Design review of a minibinder for methylated-DNA--protein-cysteine methyltransferase

Target sequence: MPAEFDAVLKTPFGALGVRTKGEAIAEIRFLPPGTPARKPKAALAGRACMQLAAYLDDPQAGFDLPLDPAGTPFQRRVWRAISAIPQGKTLTYGEIAQRLKSAPRAVGQACGRNPYPVVVPCHRVVAADGGLGGFASARGGWLLDAKRWLLSHEKAP

Starting binder, 67 residues: MKKRLEVIKIAIKLFLKEPVKNGRRPTFKEFLEKYGDKFSEKDLKLQGAAWKFIEAMSPEFLEEILR

The site on this DNA repair protein centred on a helix bearing Ala43, Gly46, Met50, Ala53, Ala54 and Asp57. Target Leu9 and the loop around Pro40 lay toward one end, and an acidic loop from Asp58 to Asp64 at the other. The starting binder covered this surface with helices 1, 3 and 4, surrounding target Met50 with hydrophobic side chains and facing the aspartates with basic ones. Every structure and outcome described here was computed by a predictive model, and binding was never measured.

Variant 1. Lys52Met replaced a lysine in binder helix 3 that only grazed target Leu9. The variant scored below the starting design, which remained the incumbent. The model could not place it reliably on the target, so nothing suggested that the more hydrophobic side chain had gained a hold on that leucine.

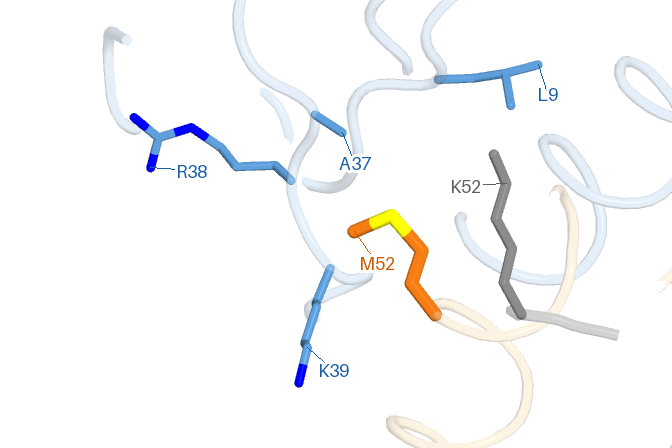
Lys52Met is shown with the old side chain in gray, the new one in orange, and target Leu9, Ala37, Arg38 and Lys39 in blue. These views use one predicted model apiece and draw its polar contacts as dashes; the text follows the consensus of the predictions, so the two can differ.

Variant 2. Ile8Met changed a helix 1 residue in light contact with target Met50 and Ala54. It underperformed the incumbent in silico, and its docking was uncertain. Exchanging a compact, branched side chain for a flexible one may have loosened the packing beside the target helix.

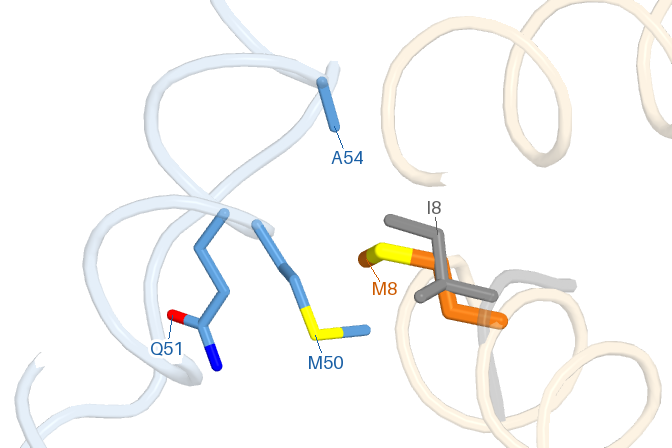
Ile8Met is shown with target Met50, Gln51 and Ala54.

Variant 3. Phe53Asp replaced the helix 3 ring that lay against target Leu9, Pro40, Cys49, Met50 and Ala53. The variant was predicted to bind worse, and no dependable complex emerged. Aspartate probably could not fill this nonpolar patch, where burying a charge would also be costly.

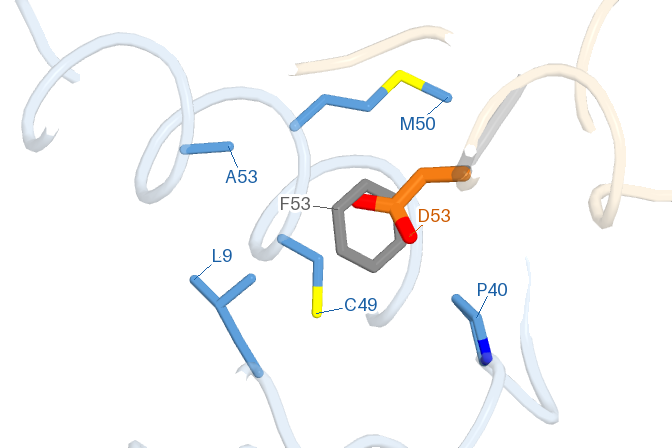
Phe53Asp is laid onto the earlier design's pose, with target Leu9, Pro40, Cys49, Met50 and Ala53.

Variant 4. Ile65Met altered a helix 4 residue resting on target Arg47 and Met50. It scored below the incumbent and had no well-defined placement. Both side chains are hydrophobic, so the shape of isoleucine may have mattered more than nonpolar character alone.

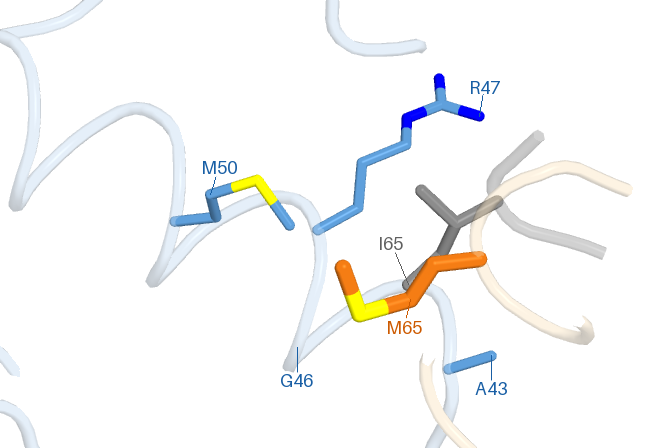
Ile65Met appears beside target Ala43, Gly46, Arg47 and Met50.

Variant 5. Glu64Asp shortened a helix 4 side chain that touched target Ala43, while keeping its charge. This variant underperformed in silico, leaving the starting design in place. Its binding mode was unresolved, but aspartate's shorter reach and lower helix propensity were both plausible causes.

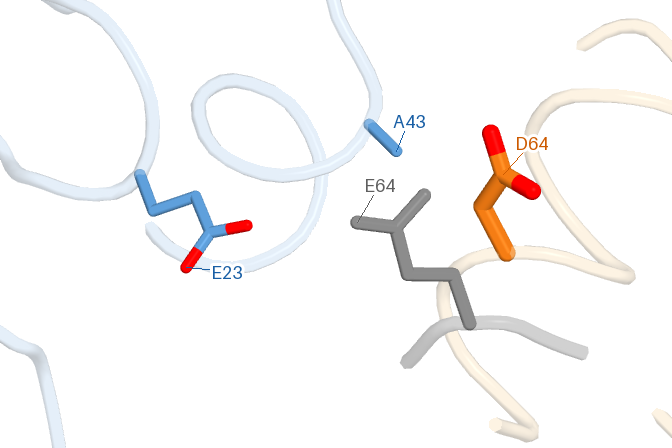
Glu64Asp is shown with target Glu23 and Ala43.

Variant 6. Phe61Asp removed a helix 4 ring that lay across target Lys41, Ala42 and Ala43. The variant scored far above the starting design and became the incumbent, so the mutation was carried forward. Binder Asp61 touched only target Ala43, and the smaller footprint did not itself explain the gain. Aspartate may have suited a partly exposed edge near target lysines, or stabilized the beginning of helix 4, although no salt bridge appeared.

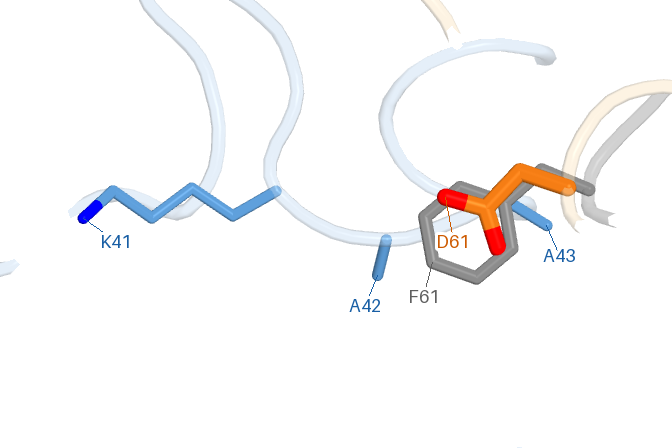
Phe61Asp appears with target Lys41, Ala42 and Ala43.

Variant 7. Phe53Asp, now on the Phe61Asp background, again replaced the ring contacting target Leu9, Pro40, Cys49, Met50 and Ala53. It was predicted to bind far worse than the incumbent and could not be docked with confidence. The same substitution thus had opposite effects at binder positions 53 and 61, probably because one occupied the hydrophobic centre and the other the rim.

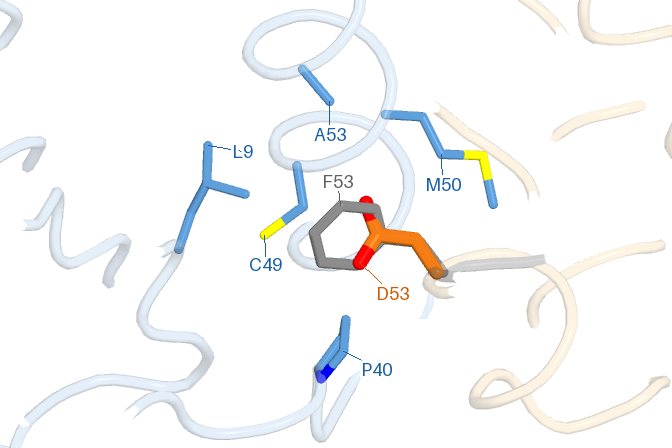
Phe53Asp is superimposed on the earlier design's pose, beside target Leu9, Pro40, Cys49, Met50 and Ala53.

Variant 8. Leu46His+Glu64Ile changed the helix 3 leucine on target Ala54 and the helix 4 glutamate on target Ala43. The pair scored far below the incumbent. Binder Ile64 still reached target Ala43, but His46 found no stable partner and the binder shifted. Its Ile12 and Ala50 left target Met50, and its Leu5 left target Phe63. New contacts, including binder Lys9 on target Met50, apparently did not compensate. The disturbed hydrophobic packing could not be assigned to either mutation alone.

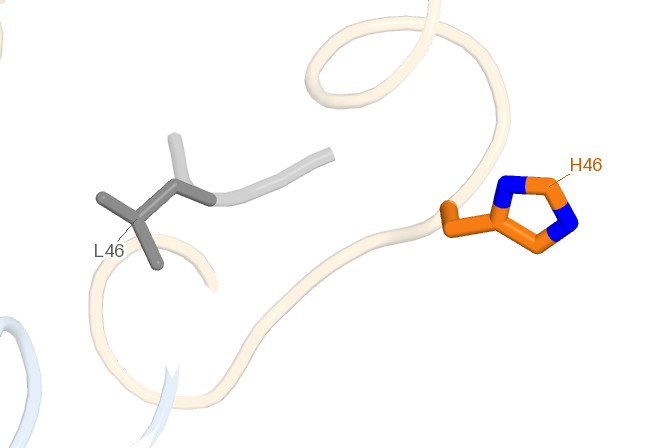
Leu46His is shown with the old binder laid onto the new pose and no target residue close enough to draw.

Variant 9. Ile8Leu+Glu64Tyr altered the helix 1 isoleucine, which in this incumbent sat against target Met50, and the glutamate touching target Ala43. The variant underperformed by a wide margin in silico. With no trustworthy complex to inspect, altered branching near the centre could not be separated from added bulk and lost charge at the edge.

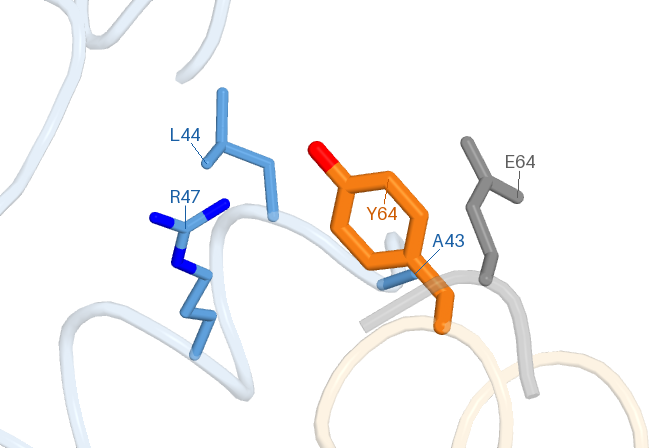
Glu64Tyr is shown with target Ala43, Leu44 and Arg47.

Variant 10. Leu46Ser put a small polar residue in place of the leucine contacting target Ala54. Predicted binding was far worse. Binder Ser46 made no lasting contact, binder Ala50 lost target Met50, and binder Met57 lost target Ala43 and Gly46. The gains included a backbone hydrogen bond between binder Ala49 and target Asp57. Because a single mutation caused such distant losses, the leucine probably helped seat helix 3 along the target.

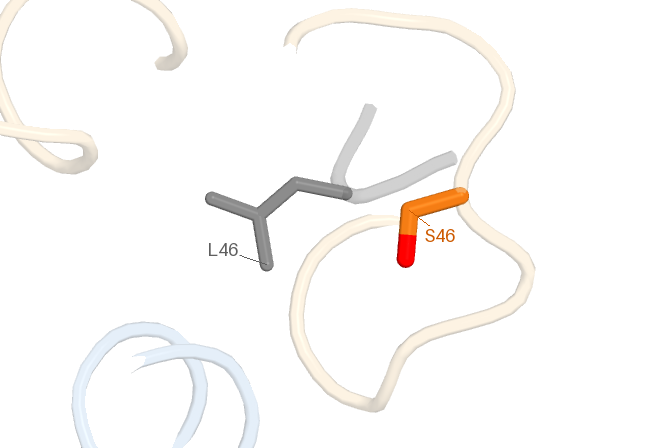
Leu46Ser appears with the old binder superimposed on the new pose and no target residue near enough to include.

Variant 11. Lys45Tyr+Leu46Tyr replaced neighbours in helix 3, the lysine brushing target Asp57 and the leucine lying on target Ala54. The variant scored far below the incumbent. Binder Tyr45 remained marginal, while Tyr46 hydrogen-bonded to target Asp58 and lay against it and target Ala61. The salt bridge from binder Arg4 to target Asp58 disappeared. Trading charge pairing for neutral contacts may have been unfavorable here, though neither tyrosine was tested alone.

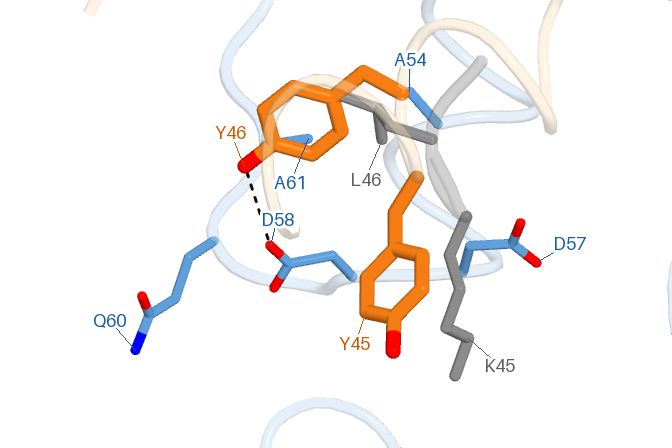
Lys45Tyr+Leu46Tyr is shown with target Ala54, Asp57, Asp58, Gln60 and Ala61.

Variant 12. Arg4Tyr+Ile54Leu changed the helix 1 arginine paired with target Asp58 and a helix 3 isoleucine on target Met50. It was predicted to bind worse. Binder Tyr4 rested on target Gln60 and Ala61, and binder Leu54 retained the methionine contact. Elsewhere, binder Leu5 lost target Phe63 and binder Phe53 lost target Ala53. The missing salt bridge, the altered packing or both could have been responsible.

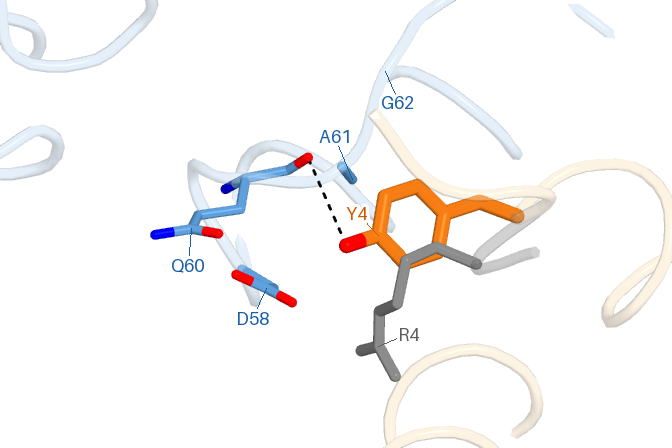
Arg4Tyr appears beside target Asp58, Gln60, Ala61 and Gly62.

Variant 13. Arg4Ala+Ile12Met truncated the arginine bridging to target Asp58 and replaced a helix 1 isoleucine on target Met50. The pair heavily underperformed the incumbent in silico. Binder Ala4 touched target Ala61 and binder Met12 stayed on target Met50, but binder Ile65 lost that methionine and binder Leu5 lost target Phe63. The longer side chain may have disrupted the central cluster, although its effect was confounded with the loss of charge.

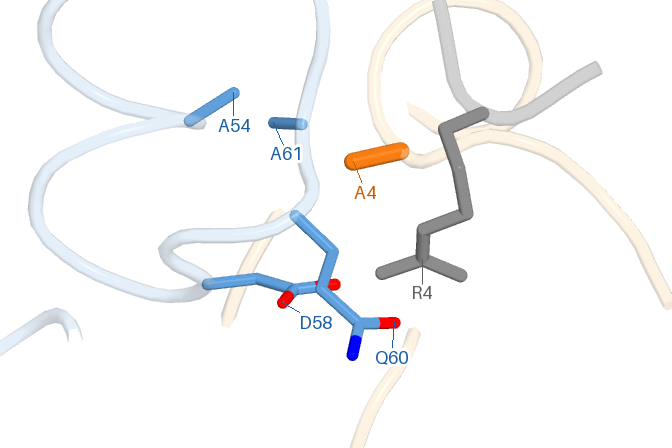
Arg4Ala is shown with target Ala54, Asp58, Gln60 and Ala61.

Variant 14. Ala49Gly removed a helix 3 methyl group that fitted against target Ala53 and Asp57. The variant scored below the incumbent. Glycine only skimmed those residues, suggesting that even this small side chain supplied useful packing, and its flexibility may also have weakened the helix.

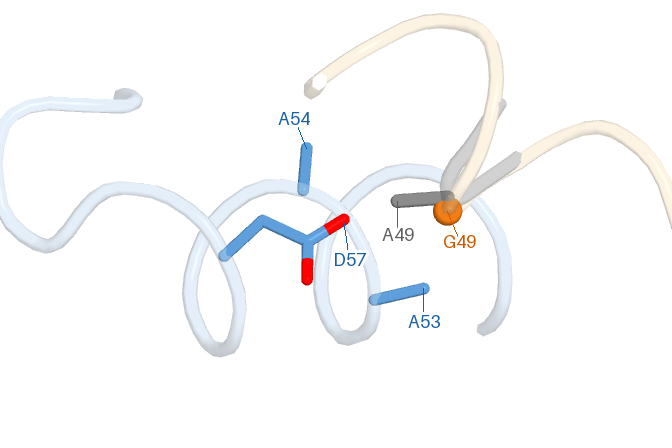
Ala49Gly appears with target Ala53, Ala54 and Asp57.

Variant 15. Lys42Arg+Leu46Val changed two helix 3 residues, a lysine that only brushed target Asp58 in the incumbent and the leucine on target Ala54. The variant outperformed the incumbent in silico and replaced it, carrying both mutations forward. Binder Arg42 formed a salt bridge with target Asp58 and a hydrogen bond to target Gln60. Binder Val46 scarcely reached target Ala54, and binder Phe53 lost target Ala53. Arginine's long reach and multiple hydrogen-bond donors plausibly drove the gain while valine preserved enough nonpolar bulk, but neither mutation was isolated.

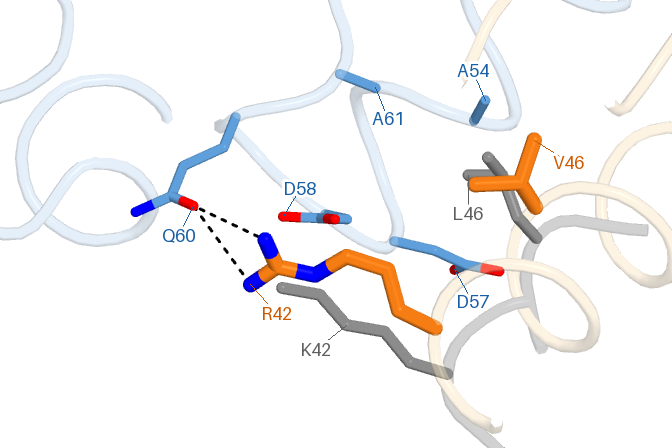
Lys42Arg+Leu46Val is shown with target Ala54, Asp57, Asp58, Gln60 and Ala61.

Variant 16. Leu5Ser+Ile54Thr replaced the helix 1 leucine lying on target Gln51, Phe63 and Asp64 and the helix 3 isoleucine on target Met50. It was predicted to bind far worse than the new incumbent, and the model settled on no reliable arrangement. Smaller, polar side chains probably weakened packing at one or both positions.

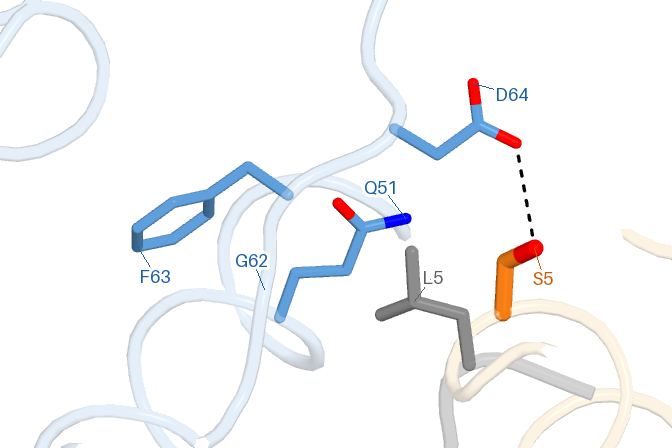
Leu5Ser appears beside target Gln51, Gly62, Phe63 and Asp64.

The best design was variant 15, which carried Lys42Arg+Leu46Val+Phe61Asp. It scored far above the starting design, and its interface was predicted with confidence.

Final sequence: MKKRLEVIKIAIKLFLKEPVKNGRRPTFKEFLEKYGDKFSERDLKVQGAAWKFIEAMSPEDLEEILR

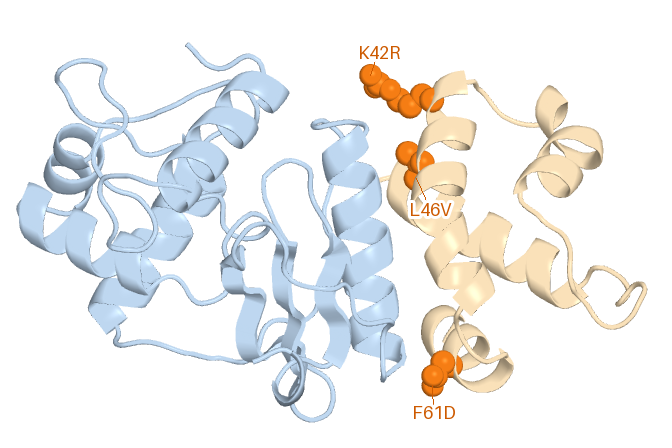
The whole final complex is shown with the target in pale blue, the binder in pale orange, and the side chains changed by Lys42Arg+Leu46Val+Phe61Asp as orange spheres.

Overall, the predictions favored a hydrophobic cluster around target Met50, built from binder Ile8, Ile12, Ala50, Phe53, Ile54 and Ile65, with the phenylalanine also covering target Leu9, Pro40 and Cys49. Binder Leu5, Ala49 and Met57 extended this packing. At the acidic end they favored positive charge, with binder Arg42 engaging target Asp58 and Gln60 and binder Lys45 beside target Asp57. Both double mutants lacking binder Arg4 scored lower, although it was not among the final design's contacts. Near target Ala43, aspartate was strongly preferred to phenylalanine at binder position 61, and no variant replacing binder Glu64 improved on its incumbent.

Binder position 46 appeared to need an aliphatic side chain, either leucine or, alongside Arg42, valine. Serine scored far lower there, as did pairs containing histidine or tyrosine. The predictions also argued against aspartate at binder position 53, glycine at 49, and making 5 and 54 polar together. Even hydrophobic exchanges in the central cluster called for caution, since methionine scored below isoleucine at both 8 and 65.